# Reviewing a minibinder against a DUF2285 domain-containing protein

The starting design was an 83-residue helical minibinder docked against a DUF2285 domain-containing protein. All structures and binding changes described here came from computation, not experiment.

Target: MTRAEADALKWLFDHGGDGVFAGRDHQVLLARGETAPFMRSTWNALARLGRVEFYGKRRLRILQPERT

Starting design: SLEELERVLESIKEMQRDFEEGKKEEIRRIAKGLIDEAADMNLIIHLYAEVIYDANPDDDKETLRRTLDALRDYVEAEIRKAQ

Predicted starting complex, target first:
Amino acid sequence: MTRAEADALKWLFDHGGDGVFAGRDHQVLLARGETAPFMRSTWNALARLGRVEFYGKRRLRILQPERT
Amino acid sequence: SLEELERVLESIKEMQRDFEEGKKEEIRRIAKGLIDEAADMNLIIHLYAEVIYDANPDDDKETLRRTLDALRDYVEAEIRKAQ
Repeated sequence: MTRAEADALKWLFDHGGDGVFAGRDHQVLLARGETAPFMRSTWNALARLGRVEFYGKRRLRILQPERT
Repeated sequence: SLEELERVLESIKEMQRDFEEGKKEEIRRIAKGLIDEAADMNLIIHLYAEVIYDANPDDDKETLRRTLDALRDYVEAEIRKAQ
């Protein structure tokens, strides 16, 4: 996991663990009244790692490890 | 301004009532008005209103519910800051 991916995961955790993509082409993640300063590709990488999940057309949420 | 934020809050409350009553066209109409009004006033309100307008309540009720709640929380916090 890269530094950027770790920072994004922490950011989303600090903003409630759930967000919605807004703006043109759903590029901007919005959570708790703030836009996330991370690229869409960072969220895609976190999803490939099983740390976040895209759901409901344009939503993103943190996945808790099954053992924690 | 505080007056603008209070009008936005009343529109959000109306959309929340419309959501509980299944009045999806009313939600879209109100959200469209907010998109236009918020474009020069507040980017966060504008972005949330866009999500609400684009949400299909038949396909993605959870997005609509969560976004309405998040927008209300944001606007209520902004009102508290302005007082």

The binder's helix 3 laid Ile44, Leu47, Tyr48 and Val51 across a patch formed by target Val20, Ala22, Leu30 and Gly33. Binder Asp54, Asp59 and the start of helix 4 faced a basic stretch of the target, Lys57 to Arg59. Each design was compared with the reference, the best design up to that point.

## 1. I12T/D60E

Binder Ile12, in helix 1, had no lasting target contact, while Asp60, in helix 4, rested against target Lys57. The pair of swaps was predicted to improve binding, and this design became the reference.

Glu60 kept the Lys57 contact and formed a salt bridge with target Arg58, which binder Asp54 gave up. Binder Arg66 also paired with target Asp18. Thr12 stayed off the interface, so glutamate's extra reach is the likelier explanation, though it was not tested alone.

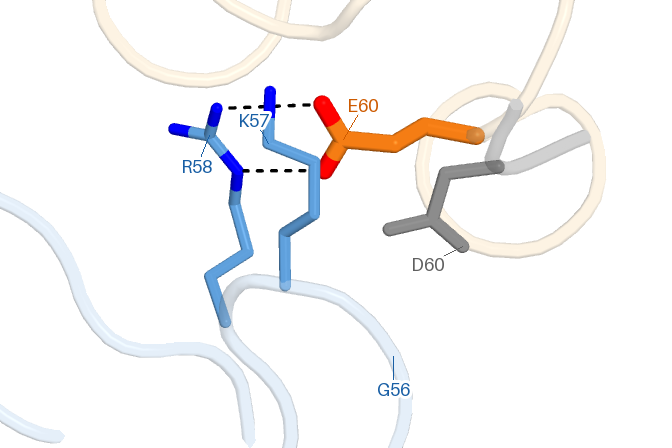
D60E beside target Gly56, Lys57 and Arg58, with the old side chain gray, the new one orange and target residues blue. These views use one predicted model apiece and draw its polar contacts as dashes; only those that persist from model to model count as bonds in the text.

## 2. Y48D/E50D/R66L

Binder Tyr48 lay against target Leu30 and Gly33, hydrogen-bonding to the latter's backbone. Glu50 grazed target Gly23, and Arg66 bridged to target Asp18 while lying against the like-charged Arg59. These swaps were predicted to impair binding severely.

No reliable pose emerged. Replacing an aromatic ring with a short, charged side chain beside a leucine may have cost the most.

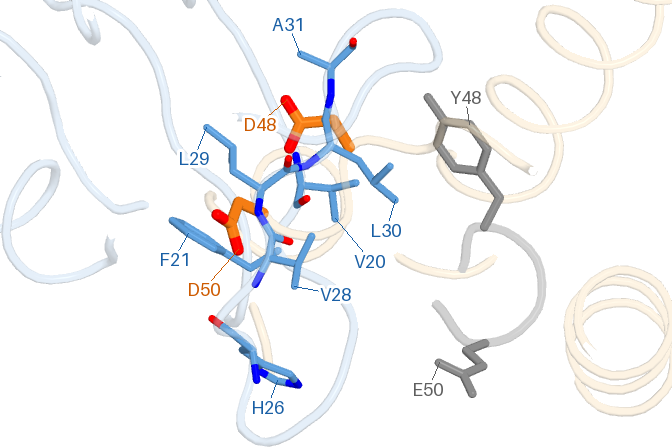
Y48D/E50D overlaid on the reference pose, near target Val20, Leu30 and Ala31.

## 3. Y48F/E50G/V51Q

Alongside binder Tyr48 and Glu50, this design changed Val51, which sat on target Val20 and Ala22. Binding was predicted to be greatly impaired, and the binder could not be placed with confidence.

Phenylalanine lacks tyrosine's hydroxyl, glycine tends to weaken helices, and glutamine brings a polar group to a nonpolar patch. Any could have contributed.

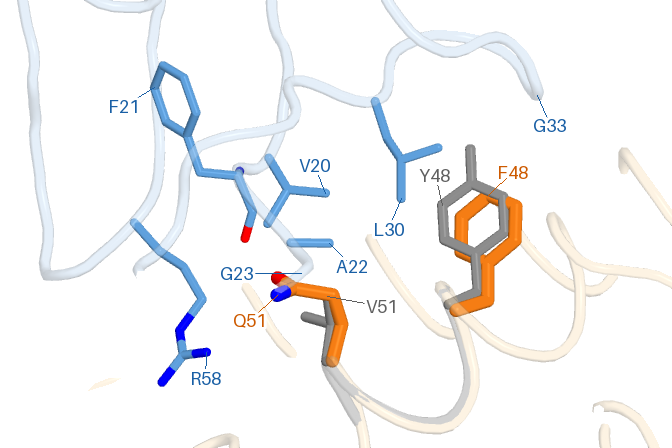
Y48F/V51Q overlaid on the reference pose, near target Val20, Ala22, Leu30 and Gly33.

## 4. D59E/E60T/Y74F

Binder Asp59, in a loop, only brushed target Lys57. Glu60 engaged target Lys57 and Arg58, and Tyr74, in helix 4, covered target Gly33. The changes were predicted to impair binding sharply.

Phe74 still covered Gly33 and Glu59 remained marginal, but Thr60 lost steady contact. Binder Asp54 regained target Arg58, apparently too little to replace the long acidic side chain.

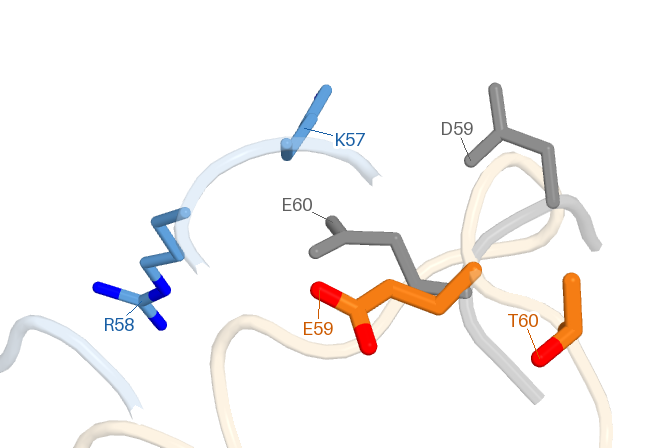
E60T/D59E beside target Lys57 and Arg58.

## 5. T63D/R66A

Both positions lay in the binder's helix 4, where Thr63 leaned on target Arg58 and Arg59, and Arg66 paired with target Asp18. A large impairment of binding was predicted, with no dependable pose.

Lost packing at position 63 or the missing salt bridge could have been responsible, but this design could not separate them.

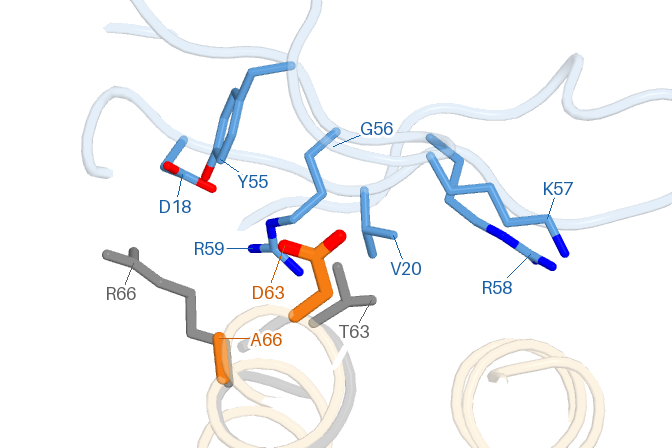
T63D/R66A near target Asp18, Arg58 and Arg59.

## 6. Y48T/E60Y/R66E

These swaps replaced binder Tyr48 on target Leu30 and Gly33, Glu60 on target Arg58, and Arg66 on target Asp18. Together they were predicted to impair binding heavily.

The pose was uncertain. Aromatic packing and two charge pairs were removed at once, and Glu66 might have repelled Asp18.

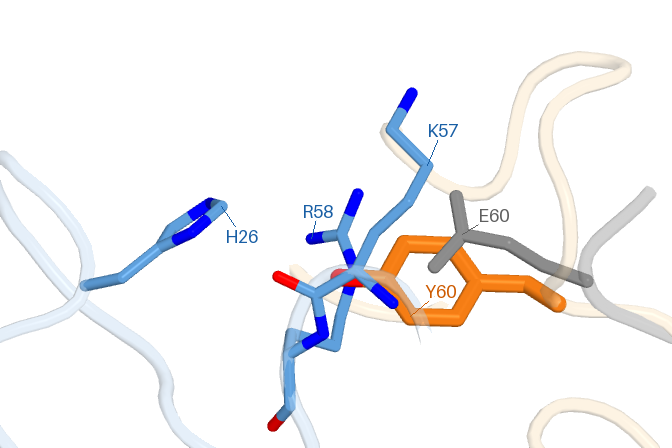
E60Y overlaid on the reference pose, near target His26, Lys57 and Arg58.

## 7. T63D/T67S

Binder Thr63 contacted target Arg58 and Arg59, while Thr67, a turn further along, skimmed target Val20 and Arg59. This design was predicted to impair binding substantially.

Asp63 did form a salt bridge with Arg59, and Ser67 barely reached that residue. However, the bridges from binder Glu60 to target Arg58 and binder Arg66 to target Asp18 vanished, although Asp54 picked up Arg58. The new charge pair seems to have come at its neighbors' expense.

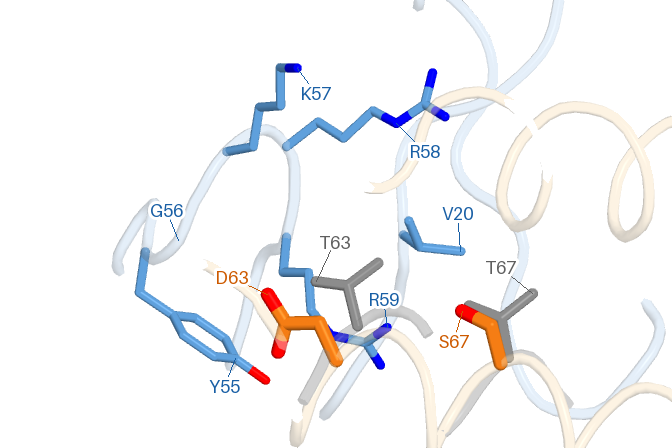
T63D/T67S near target Val20, Arg58 and Arg59.

## 8. V8A/E60D

Binder Val8, in helix 1, made no steady target contact, whereas Glu60 held target Lys57 and Arg58. Shortening both was predicted to impair binding greatly.

Asp60 only grazed target Gly56, Lys57 and Arg58, without a salt bridge. This suggests that length mattered as well as charge, though Ala8 could also have loosened the binder's fold.

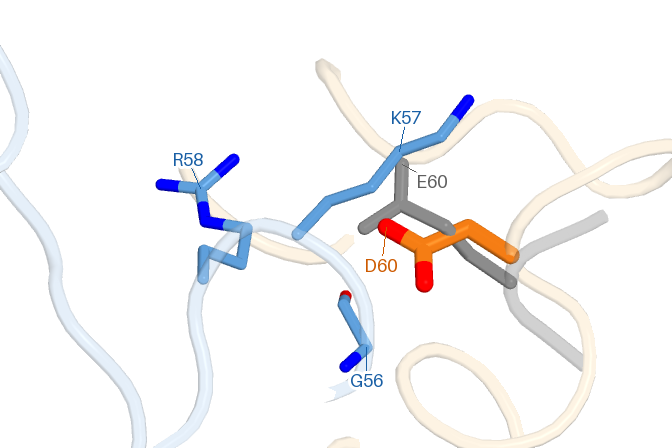
E60D beside target Gly56, Lys57 and Arg58.

## 9. L47K/V51S/E60Q

Binder Leu47 nestled against target Ala22 and Leu30, Val51 against target Val20 and Ala22, and Glu60 paired with target Arg58. The prediction was for severely impaired binding, without a credible docked arrangement.

Lysine and serine probably suited the nonpolar patch poorly, and neutral glutamine cannot form a salt bridge.

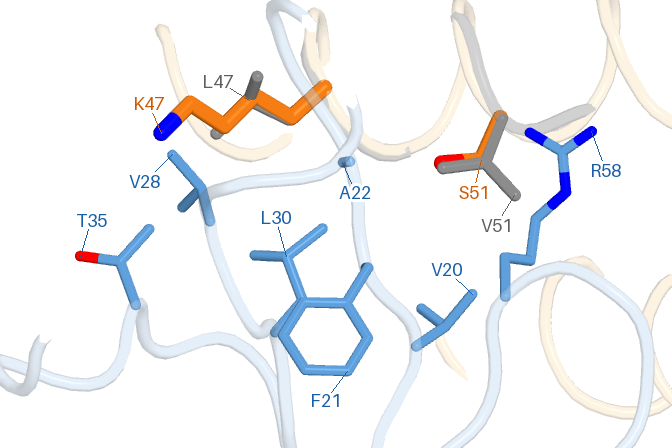
L47K/V51S overlaid on the reference pose, near target Val20, Ala22 and Leu30.

## 10. E50R/R66K

Binder Glu50 lightly touched target Gly23, and Arg66 reached target Asp18 and Arg59. The two swaps were predicted to impair binding by a wide margin.

No pose was convincing. Added positive charge may have been unwelcome near this basic surface, but the old contacts offer little explanation for so large a loss.

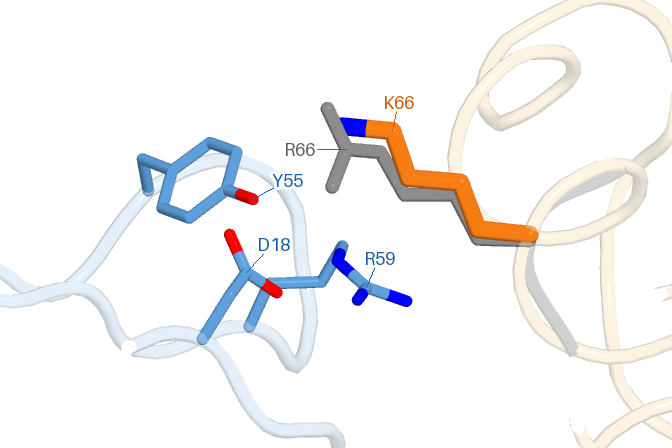
R66K overlaid on the reference pose, near target Asp18, Tyr55 and Arg59.

## 11. I44M/L47I/D59T

Binder Ile44 lay on target Gly33 and Glu34, Leu47 on target Ala22 and Leu30, and Asp59 just reached target Lys57. Binding was predicted to be strongly impaired, and the placement was unreliable.

Both helix 3 swaps stayed hydrophobic, hinting that shape mattered too, although an acid was also lost near Lys57.

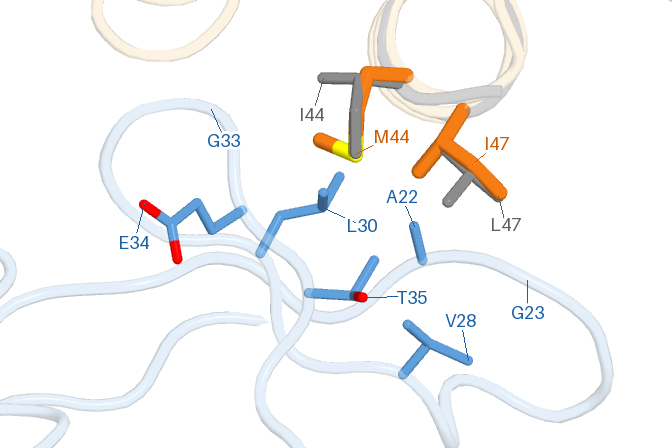
L47I/I44M overlaid on the reference pose, near target Ala22, Leu30, Gly33 and Glu34.

## 12. L47V/R66E/Y74L

Binder Leu47 had contacted target Ala22 and Leu30, Arg66 target Asp18 and Arg59, and Tyr74 target Gly33. Replacing them was predicted to impair binding greatly.

The binder adopted a different pose, with Val47 against target Met1, Leu9 and Arg51, while Glu66 and Leu74 grazed target Arg3 and Lys10, respectively. Smaller side chains and a reversed charge presumably no longer matched the original site.

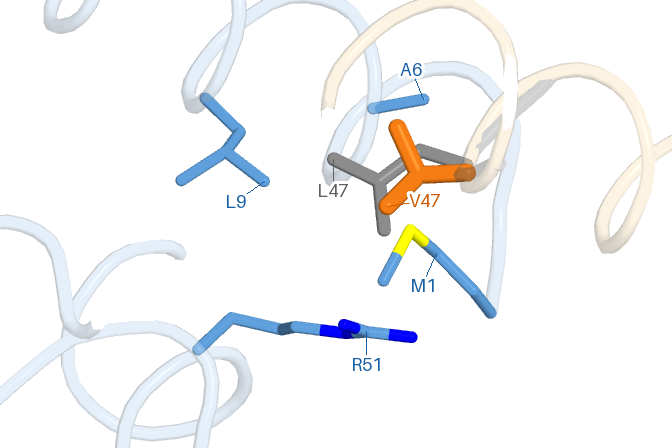
L47V with the old binder overlaid on the new pose, near target Met1, Leu9 and Arg51.

## 13. L47M/E60D

This design altered binder Leu47, on target Ala22 and Leu30, and Glu60, on target Lys57 and Arg58. It was predicted to impair binding severely and gave no trustworthy pose.

Aspartate had already fallen short of the Arg58 bridge in design 8, so methionine's own effect remained unclear.

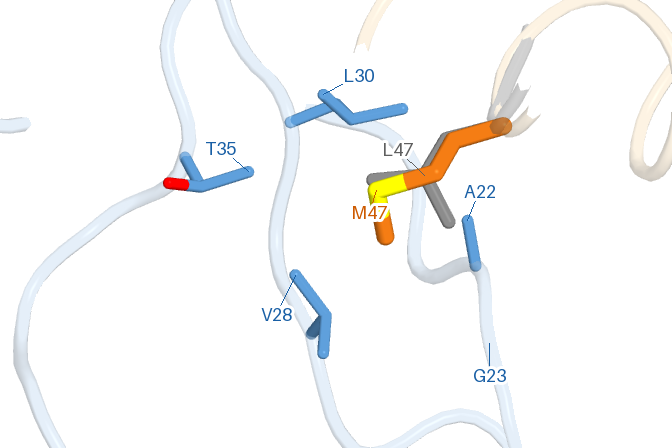
L47M overlaid on the reference pose, near target Ala22, Val28 and Leu30.

## 14. I44T/L47A/E50Q

Along helix 3, binder Ile44 met target Gly33 and Glu34, Leu47 met target Ala22 and Leu30, and Glu50 brushed target Gly23. A steep impairment of binding was predicted, leaving the docking unresolved.

Threonine and alanine likely offered too little nonpolar surface to cover the patch.

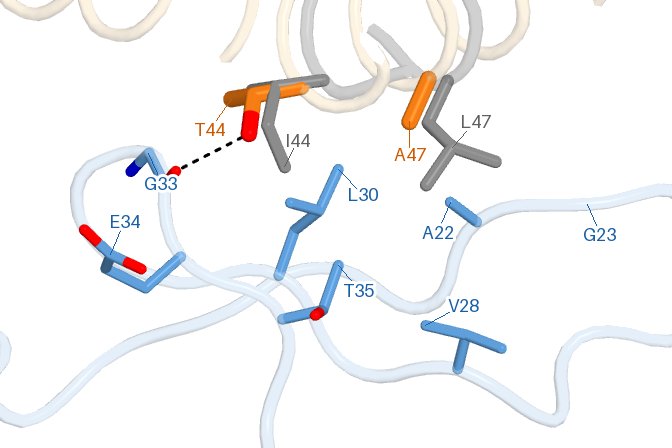
L47A/I44T near target Ala22, Leu30, Gly33 and Glu34.

## 15. L47T/E60G/T67Y

Binder Leu47 sat on target Ala22 and Leu30, Glu60 bridged to target Arg58, and Thr67 skimmed target Val20 and Arg59. These changes were predicted to impair binding heavily.

No pose could be assigned reliably. The design probably weakened both the nonpolar patch and the charged edge, and tyrosine may have crowded the interface.

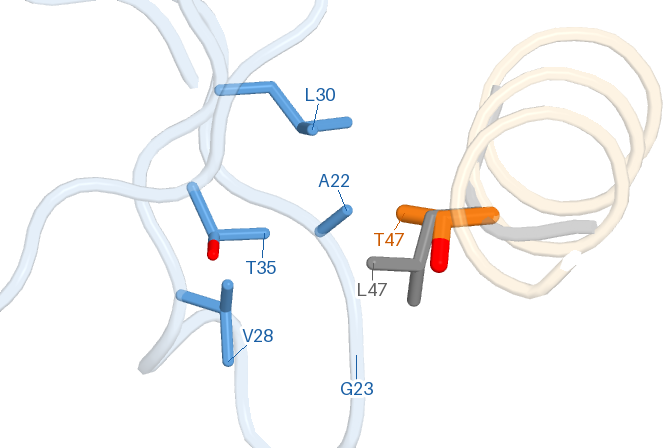
L47T overlaid on the reference pose, near target Ala22, Val28 and Leu30.

## 16. E60Y/T67S

Binder Glu60 engaged target Lys57 and Arg58, while Thr67 had only glancing contact with target Val20 and Arg59. Binding was predicted to be greatly impaired, with the binder's position uncertain.

Losing the acid at position 60 was the likelier cause, although Ser67 had also appeared in design 7.

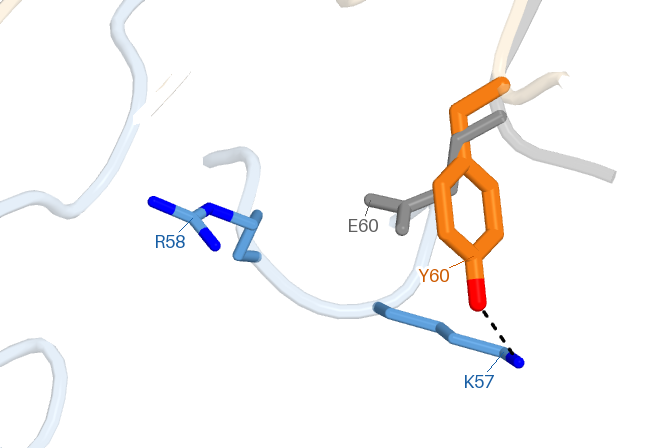
E60Y beside target Lys57 and Arg58.

## 17. R66A/A70E/E78Q

In helix 4, binder Arg66 paired with target Asp18 but lay close to target Arg59, while Ala70 and Glu78 had no steady target contact. The swaps were predicted to improve binding, and this design became the reference.

Glu70 hydrogen-bonded to the backbone of target Arg32, Ala66 barely reached Arg59, and Gln78 stayed off the interface. The new bond and relief of like-charge repulsion may together have outweighed the lost Asp18 bridge. Ala66 was tolerated here, which casts more suspicion on T63D in design 5.

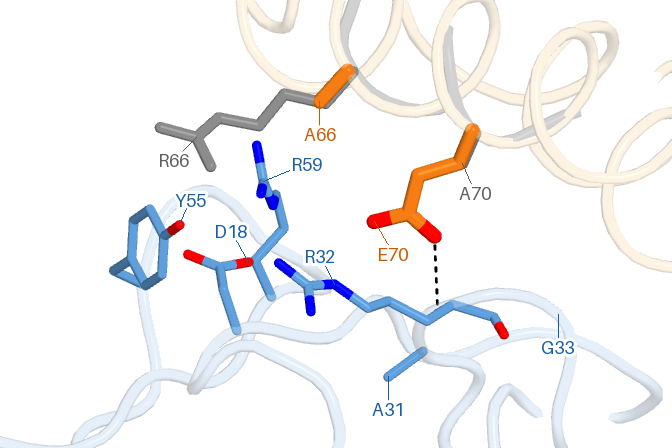
R66A/A70E near target Asp18, Arg32 and Arg59.

## What this target wants

Design 17 was the best overall, carrying I12T/D60E/R66A/A70E/E78Q. It was predicted to improve binding greatly over the start, with a confidently modelled interface.

Final design: SLEELERVLESTKEMQRDFEEGKKEEIRRIAKGLIDEAADMNLIIHLYAEVIYDANPDDEKETLRATLDELRDYVEAQIRKAQ

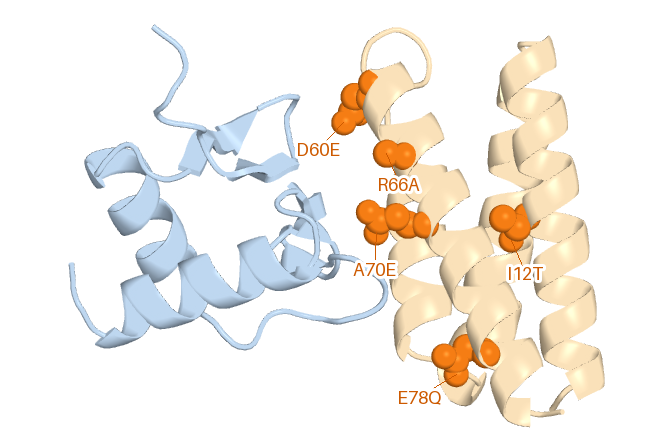
The final complex, with the target pale blue, the binder pale orange and side chains changed from the start as orange spheres.

Because swaps always came in groups, the lessons for single positions are inferences. The predictions favored keeping binder Ile44, Leu47, Tyr48 and Val51 as a fitted, largely nonpolar face over target Val20, Ala22, Leu30 and Gly33. Binder Tyr48 also bonded to the Gly33 backbone, and Tyr74 added aromatic packing there.

At the target's basic stretch, they favored a long acid at binder position 60 to reach Arg58, supported by Asp54 and Asp59, with neutral Thr63 against target Arg58 and Arg59. A small residue at binder position 66 was favored in combination with Glu70, which reached the target's Arg32 backbone.

The predictions argued against shrinking, reshaping or adding polarity to the helix 3 face, shortening or neutralizing binder Glu60, and placing aspartate at binder position 63.